Varying a minibinder against ribosomal protein bL21

The target is bL21, a protein of the large subunit of the bacterial ribosome: MYAIVESGGKQYKVEEGSTLRVEKIDFEIGQEIELDRVLMVVKDEEIIIGQPLEKSRVIAEVVDQDRHRKIRIFKFKRRKNYRRKIGHRQPYTALVVKRIEI

The starting design is a helical minibinder of 81 residues: SREETRRRILRLMKRIFERMDRGGVERDIRELLEALGEMLGLSADEVERIVMAEAEKQEGYTEEDVVLVLLGYAIRVLKAR

Folding the sequences together gives this model.
Amino acid sequence: MYAIVESGGKQYKVEEGSTLRVEKIDFEIGQEIELDRVLMVVKDEEIIIGQPLEKSRVIAEVVDQDRHRKIRIFKFKRRKNYRRKIGHRQPYTALVVKRIEI
Amino acid sequence: SREETRRRILRLMKRIFERMDRGGVERDIRELLEALGEMLGLSADEVERIVMAEAEKQEGYTEEDVVLVLLGYAIRVLKAR
Repeated sequence: MYAIVESGGKQYKVEEGSTLRVEKIDFEIGQEIELDRVLMVVKDEEIIIGQPLEKSRVIAEVVDQDRHRKIRIFKFKRRKNYRRKIGHRQPYTALVVKRIEI
Repeated sequence: SREETRRRILRLMKRIFERMDRGGVERDIRELLEALGEMLGLSADEVERIVMAEAEKQEGYTEEDVVLVLLGYAIRVLKAR
């Protein structure tokens, strides 16, 4: 079972037991938190969006607070005149997904 | 029809989401942009510009981030329709 969650205006693909790096949130390492903006779930080959997810949430544990070491810049561009912006070493919070509750 | 386009969008979203870590989703992404454009009265290029503008608000975004922004946008389009 996989999901898309939104945190800090950014979307993440999550699965139970996986680790993800989200835009920094001010929680202590070891704290359990709730990500309640679940946008999509894929379960048993079925895609679920909208009303069935209204009470859904992702429970995760904070395991690290750090900053990205290297900047990776990529675009799925199709135009030669597209200009890209180089990112920075952004602060992140590392989470371990404990469970996805629908 | 709108219902056919809606079903096509959902199918493309699922395929992209399942395969995005492995690559090779460029054609499916293009088709999703086109189908979203059909629902919105926009060209695929216009939809792509909207998605890219949203993704560029993120510091240090990656290819995977852009794909996730696209999927989030598609979800919002489907919910409004």

The site spans strands and loops of the target, mixing hydrophobic side chains (Tyr2, Ile4, Leu39, Met40, Val42, Ile47, Ile49) with polar ones (Lys10, Gln11, Lys13, Glu45). The binder meets it mainly through helices 1 and 4. All structures here are predicted, and every outcome is computed from them, not measured.

1. What does E59S+I75G do to the starting design? Predicted affinity decreases sharply. In the start, binder Ile75 on helix 4 rests against target Leu39 and Met40, while the loop residue Glu59 only grazes target His88 and Gln90. The mutant cannot be placed reliably on the target. Lost hydrophobic packing and a helix-weakening glycine are plausible causes, though the replacements are not tested separately.

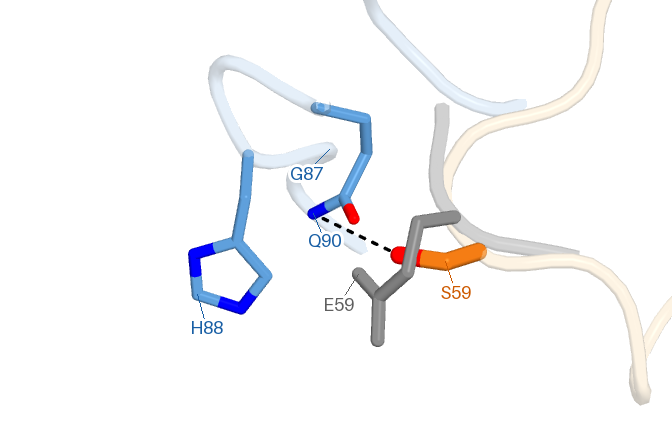
E59S is shown near target His88 and Gln90, with the old side chain in gray, the new one in orange and target residues in blue. The close-ups each come from a single predicted structure, whose polar contacts are dashed; only those that persist from model to model count as bonds in the text.

2. How does L10D fare? This mutant is expected to be a much weaker binder. Leu10 on binder helix 1 lies against target Ile47, and with aspartate there, no convincing bound arrangement emerges. A short, charged side chain probably pays heavily for giving up water beside isoleucine.

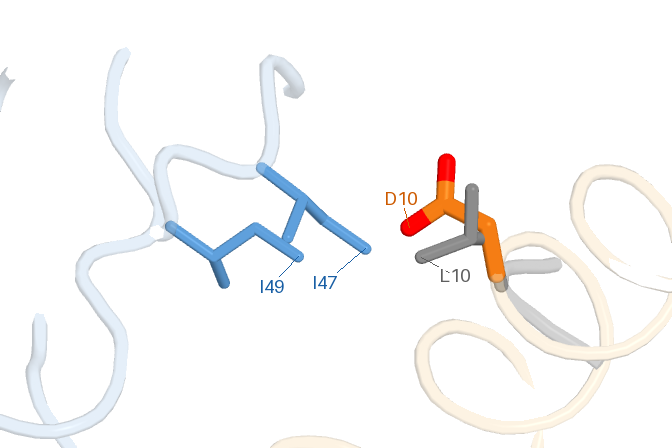
L10D is shown beside target Ile47 and Ile49.

3. What happens with T62W? The modelled interface deteriorates, and the start remains the best design so far. Thr62, in a binder loop, has no lasting partner, whereas tryptophan reaches target Lys10, Val22, Glu23, His68 and Tyr92. However, the binder shifts, and its Lys14 loses a salt bridge to target Glu45. The added packing may come at the expense of the original fit.

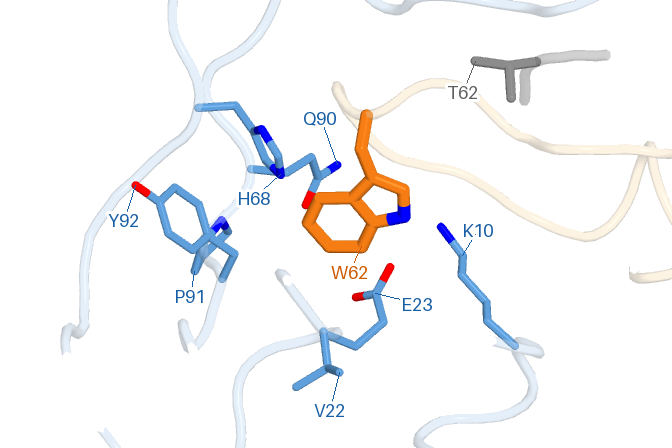
T62W is shown with the old binder laid onto the new pose, among target Lys10, Val22, Glu23, His68 and Tyr92.

4. Does D65E make a difference? Predicted affinity increases greatly, and this becomes the best design so far. Asp65 on binder helix 4 only brushes target Lys10, and the longer glutamate holds no steady contact in this model. Elsewhere, binder Gln58 gains a hydrogen bond to target Gln11. Glutamate generally suits a helix better than aspartate, but the contacts do not explain so large an effect.

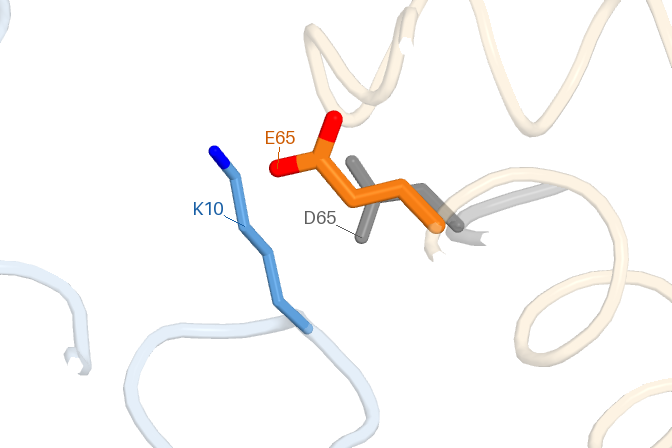
D65E is shown near target Lys10.

5. What comes of E18L+Q58R? Predicted binding is essentially unchanged, so neither replacement is kept. On binder helix 1, Glu18 skims target Lys13 and Val42, while leucine settles against Tyr2 and Val42. On helix 3, Arg58 does much of what glutamine does, lying along target Lys10 and hydrogen bonding to Gln11 and the Gly9 backbone, but it lacks the backbone hydrogen bond to Lys10. The effects may be small, or they may cancel.

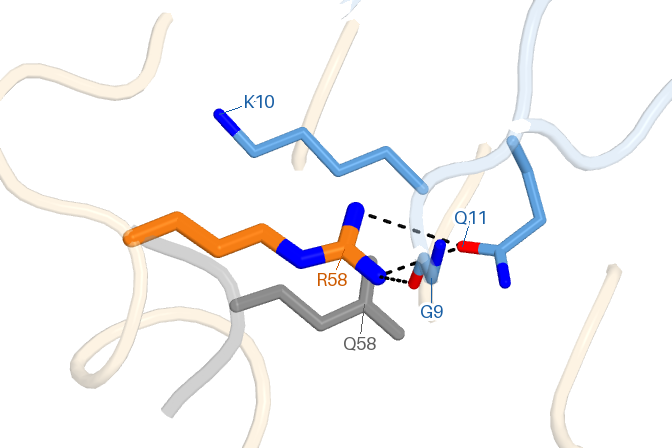
Q58R is shown with target Gly9, Lys10 and Gln11.

6. Where does F17A+I75V lead? The modelled interface improves, and both replacements are carried forward. Phe17 on binder helix 1 touches target Tyr2, Ala3, Ile4, Lys13, Met40 and Val42. Alanine keeps just the Tyr2 contact and a backbone hydrogen bond to Lys13, while binder Val75, like isoleucine, meets target Leu39 and Met40. New hydrogen bonds involving backbone atoms join binder Lys14 to target Glu45 and binder Glu18 to target Tyr2, suggesting that helix 1 sits more comfortably.

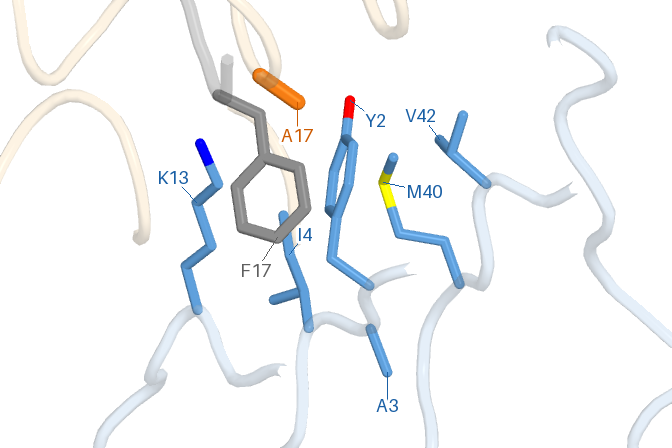
F17A is shown among target Tyr2, Ala3, Ile4, Lys13, Met40 and Val42.

7. How does the design respond to E59V+L68A+L71R+K79I? Predicted binding is greatly reduced. Binder position 59 gives up the salt bridge it makes with target Lys85 in the best design so far. On helix 4, Leu68 covers target Ile4, Gln11 and Tyr12, but alanine retains only Gln11. Arg71 hydrogen bonds to target Gln11 yet brings charge against Ile4, leucine's former partner, and Met40. Ile79 keeps lysine's contact with target Gly50. The binder moves, perhaps because its hydrophobic fit around Ile4 is spoiled, though no single replacement can be blamed.

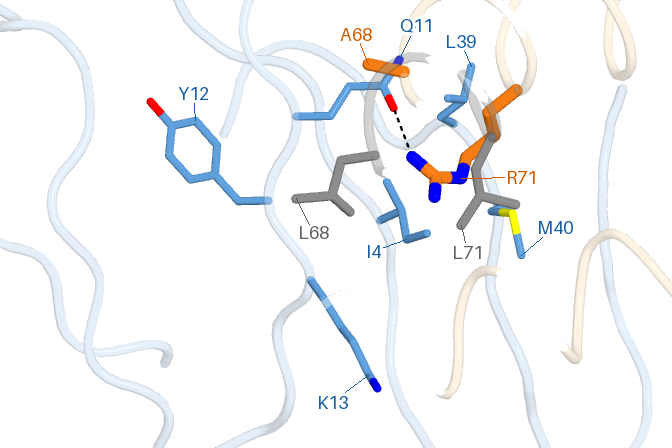
L68A+L71R is shown with target Ile4, Gln11, Tyr12 and Met40.

8. What is the effect of A17F+E65D? The modelled interface deteriorates badly. Binder Phe17 recovers its broad packing on the target strands, but the binder shifts and loses the hydrogen bonds from its Lys14 and Glu18 to target Glu45 and Tyr2. Neither acid at position 65 has a persistent partner, so the contacts reveal little about that replacement's share.

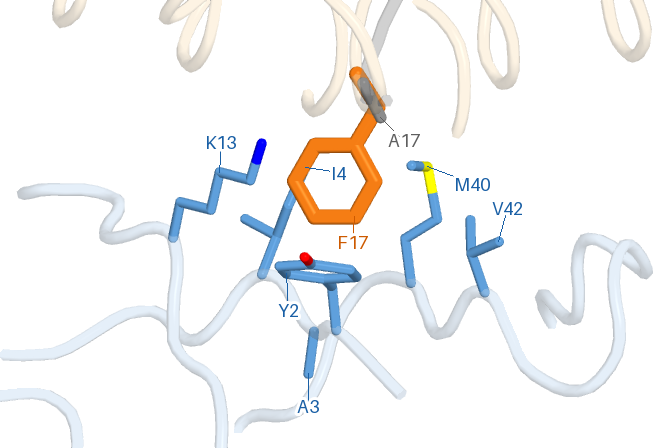
A17F is shown with target Tyr2, Ile4, Lys13, Met40 and Val42.

9. And A17F alone? Predicted affinity decreases. The ring again fills the area around target Ile4, Met40 and Val42, and again the same hydrogen bonds disappear, along with binder Glu18's packing against target Tyr2. In this setting, bulk seems to cost more than it supplies. The drop is milder than with A17F+E65D, which supports a separate benefit from Glu65.

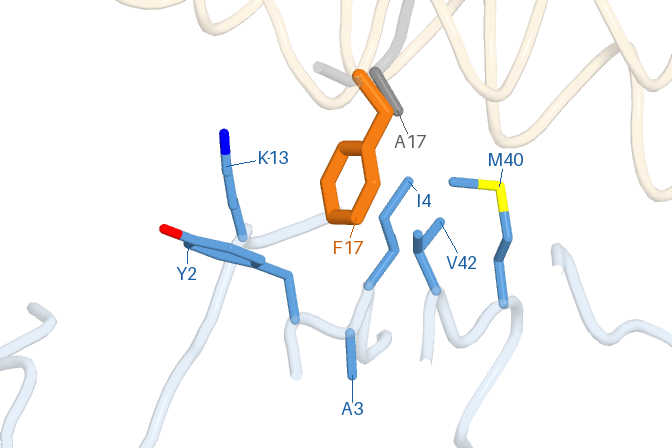
A17F is shown against target Tyr2, Ala3, Ile4, Lys13, Met40 and Val42.

10. What does L10Y+E59Q+V75I+L78S bring? A far weaker binder is expected. Binder Tyr10 preserves leucine's contacts with target Ile47 and Ile49, and Ile75 adds Ile49 to valine's partners. But Gln59 lacks the salt bridge to target Lys85, and Ser78 on helix 4 lets go of target Ile49. Binder Leu68 also parts from target Ile4. These losses may add up.

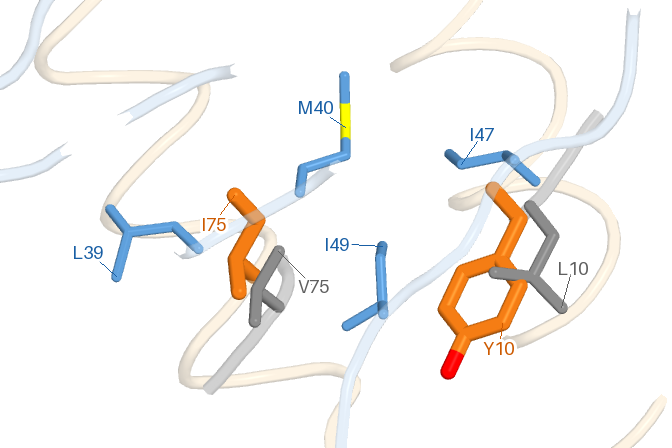
V75I+L10Y is shown beside target Leu39, Met40, Ile47 and Ile49.

11. How about L10R+D21N+E59Q+L78V? Predicted binding is reduced. Binder Arg10 still lies on target Ile47 and hydrogen bonds to its backbone, but neither it nor Val78 holds Ile49 as the leucines do. The neutral amides at binder positions 21 and 59 forfeit salt bridges to target Lys13 and Lys85. The binder repositions, bringing its Met13, Val75 and Lys79 onto Ile49, apparently without making up the difference.

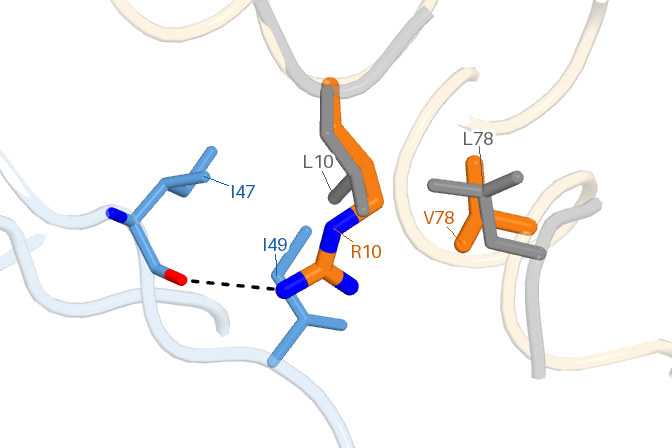
L10R+L78V is shown near target Ile47 and Ile49.

12. What does L78S do by itself? The modelled interface deteriorates. Binder Leu78 sits against target Ile49, which the small, polar serine scarcely reaches. With no other replacement involved, this points to a useful hydrophobic contact near the end of helix 4.

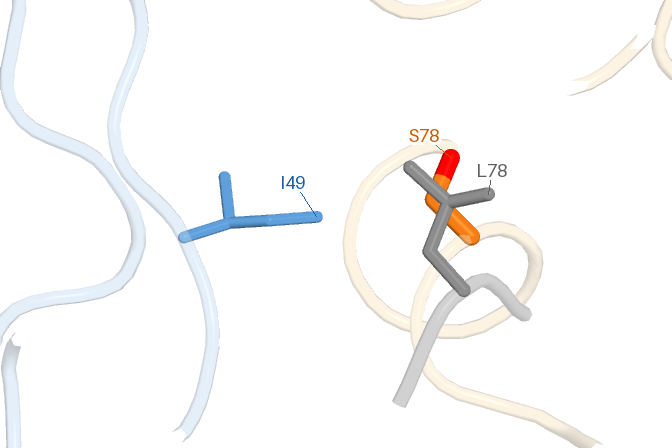
L78S is shown next to target Ile49.

13. How does K14I+E18Y+E56D+L68Q perform? Predicted affinity decreases steeply. In the best design so far, Lys14 engages target Val42 and Glu45, Glu18 engages Tyr2, and Leu68 covers Ile4, Gln11 and Tyr12, while Glu56 on helix 3 has no regular partner. The mutant yields no trustworthy complex, so its contacts are unknown. Disturbing both contact helices at once may be too much.

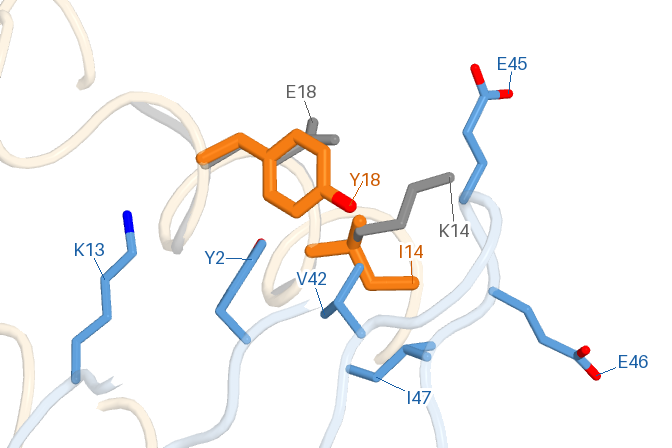
K14I+E18Y is shown with the mutant laid onto the earlier design's pose, near target Tyr2, Lys13, Val42 and Glu45.

14. What follows from A17L? This mutant is expected to be a weaker binder. Leucine extends alanine's packing from target Tyr2 to Ile4, Lys13 and Met40, but the hydrogen bonds from binder Lys14 and Glu18 are lost, as with phenylalanine. A small residue at 17 appears preferable in this background, which includes Glu18.

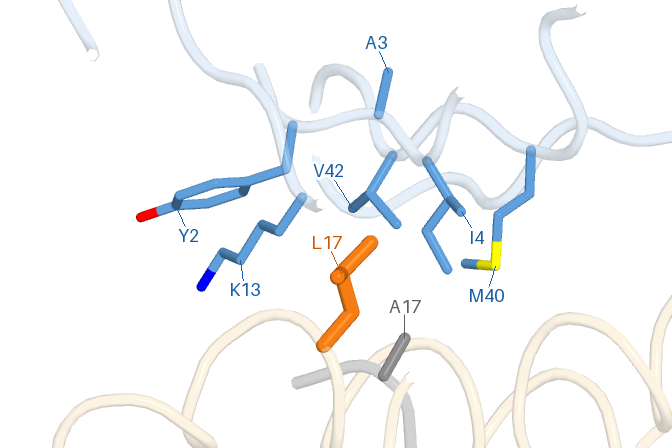
A17L is shown among target Tyr2, Ile4, Lys13 and Met40.

15. What results from A17F+E18L+G72S+R81Q? Predicted binding is improved, making this the best design so far. Binder Phe17 regains its wide footprint, and Leu18 trades glutamate's backbone hydrogen bond for hydrophobic packing across target Tyr2 and Val42. On helix 4, Gly72 hardly meets target Leu39, whereas serine rests on Gln11. Position 81 stays out of the interface. Binder Lys14, Met20 and Met52 also pick up target Ile47, Lys13 and Phe76, respectively, while Val75 leaves Leu39. Phenylalanine may work better beside leucine, but that pair brings no gain in the E18L+Q58R mutant, so the credit belongs to the whole combination.

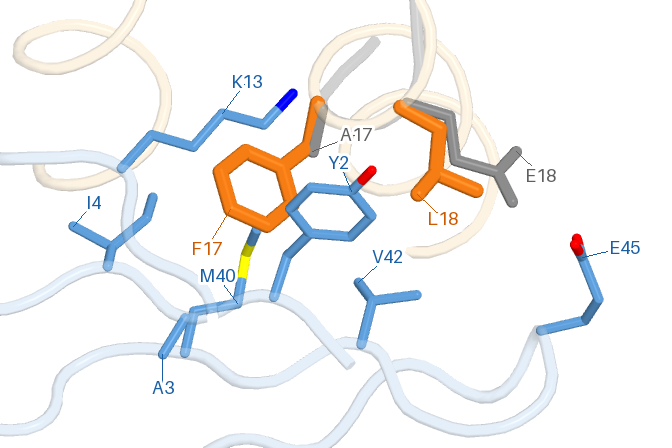
A17F+E18L is shown with target Tyr2, Ile4, Lys13, Met40, Val42 and Glu45.

16. How does M20D+D21F+S72E+L78V compare? The modelled interface deteriorates severely. Binder positions 20 and 21 swap roles at target Lys13, with Asp20 now forming the salt bridge and Phe21 doing the packing. Val78 still reaches target Ile49. Binder Glu72 hydrogen bonds to target Gln11 and touches Leu39, but sits close to the likewise negative Glu6. That repulsion may contribute, as may the contacts lost by binder Leu10, Lys14 and Val66 with target Ile49, Ile47 and Phe76.

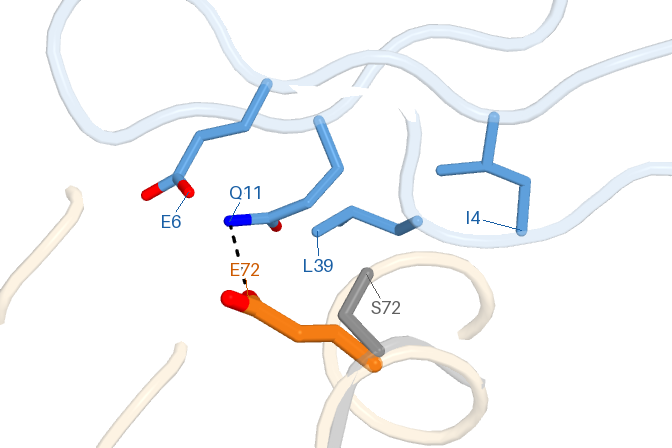
S72E is shown near target Ile4, Glu6, Gln11 and Leu39.

17. What does V75Y change? Predicted binding is drastically reduced. Binder Val75 nestles against target Met40 and Ile49, and with tyrosine the binder finds no dependable placement. The large ring probably cannot fit a space that accepts valine or isoleucine.

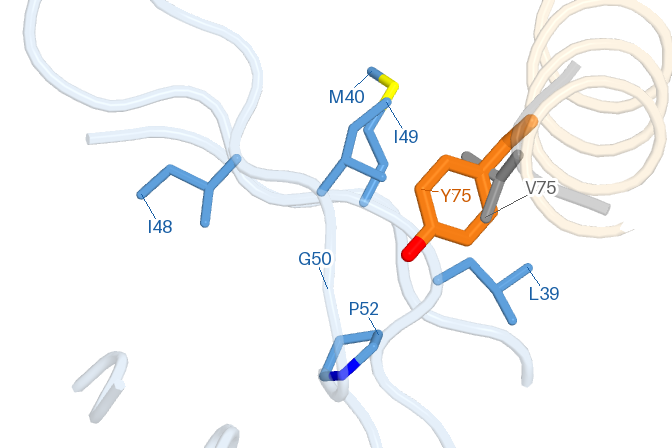
V75Y is shown with target Leu39, Met40, Ile49 and Gly50.

The best design overall is mutant 15, which differs from the start by E18L+D65E+G72S+I75V+R81Q. Its interface is modelled with confidence, and it is expected to be a much stronger binder than the start.

Its sequence is: SREETRRRILRLMKRIFLRMDRGGVERDIRELLEALGEMLGLSADEVERIVMAEAEKQEGYTEEEVVLVLLSYAVRVLKAQ

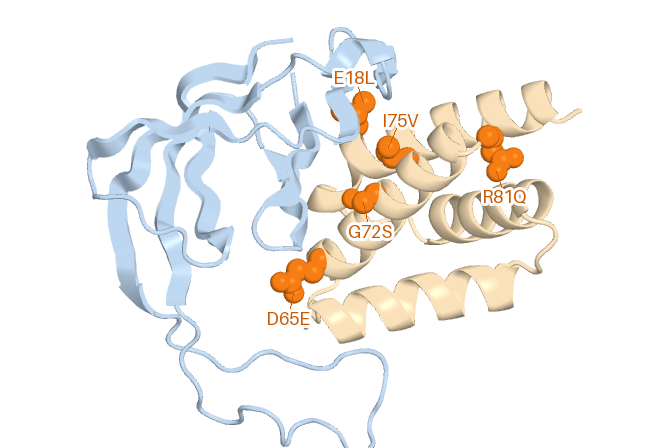
The whole final complex is shown with the target in pale blue, the binder in pale orange and the side chains that differ from the start as orange spheres.

Against this target, the predictions favor a hydrophobic face built from binder helices 1 and 4. Leu10, Met13 and Leu78 cover the target's Ile47 and Ile49 patch, Leu68 and Leu71 cover Ile4, and a branched aliphatic residue at 75 fits against Met40. Position 17 depends on its setting: alanine is preferred alongside Glu18, while the best design combines Phe17 with Leu18 and Ser72.

Around that face, the favored design supplies polar partners, with binder Lys14 at target Glu45, Asp21 at Lys13, and Gln58 at Gly9 and Gln11. Glutamate is strongly preferred to aspartate at binder position 65. It forms a salt bridge with target Arg72 in the final model, although its advantage also appears without that contact.

The predictions argue against aspartate at binder position 10, tryptophan at 62, tyrosine at 75 and serine at 78. Less certainly, since the evidence comes from combined replacements, they discourage glycine at 75, small or polar residues at 68, arginine at 71 and an acid at 72. Above all, they favor added packing only when the surrounding fit survives it.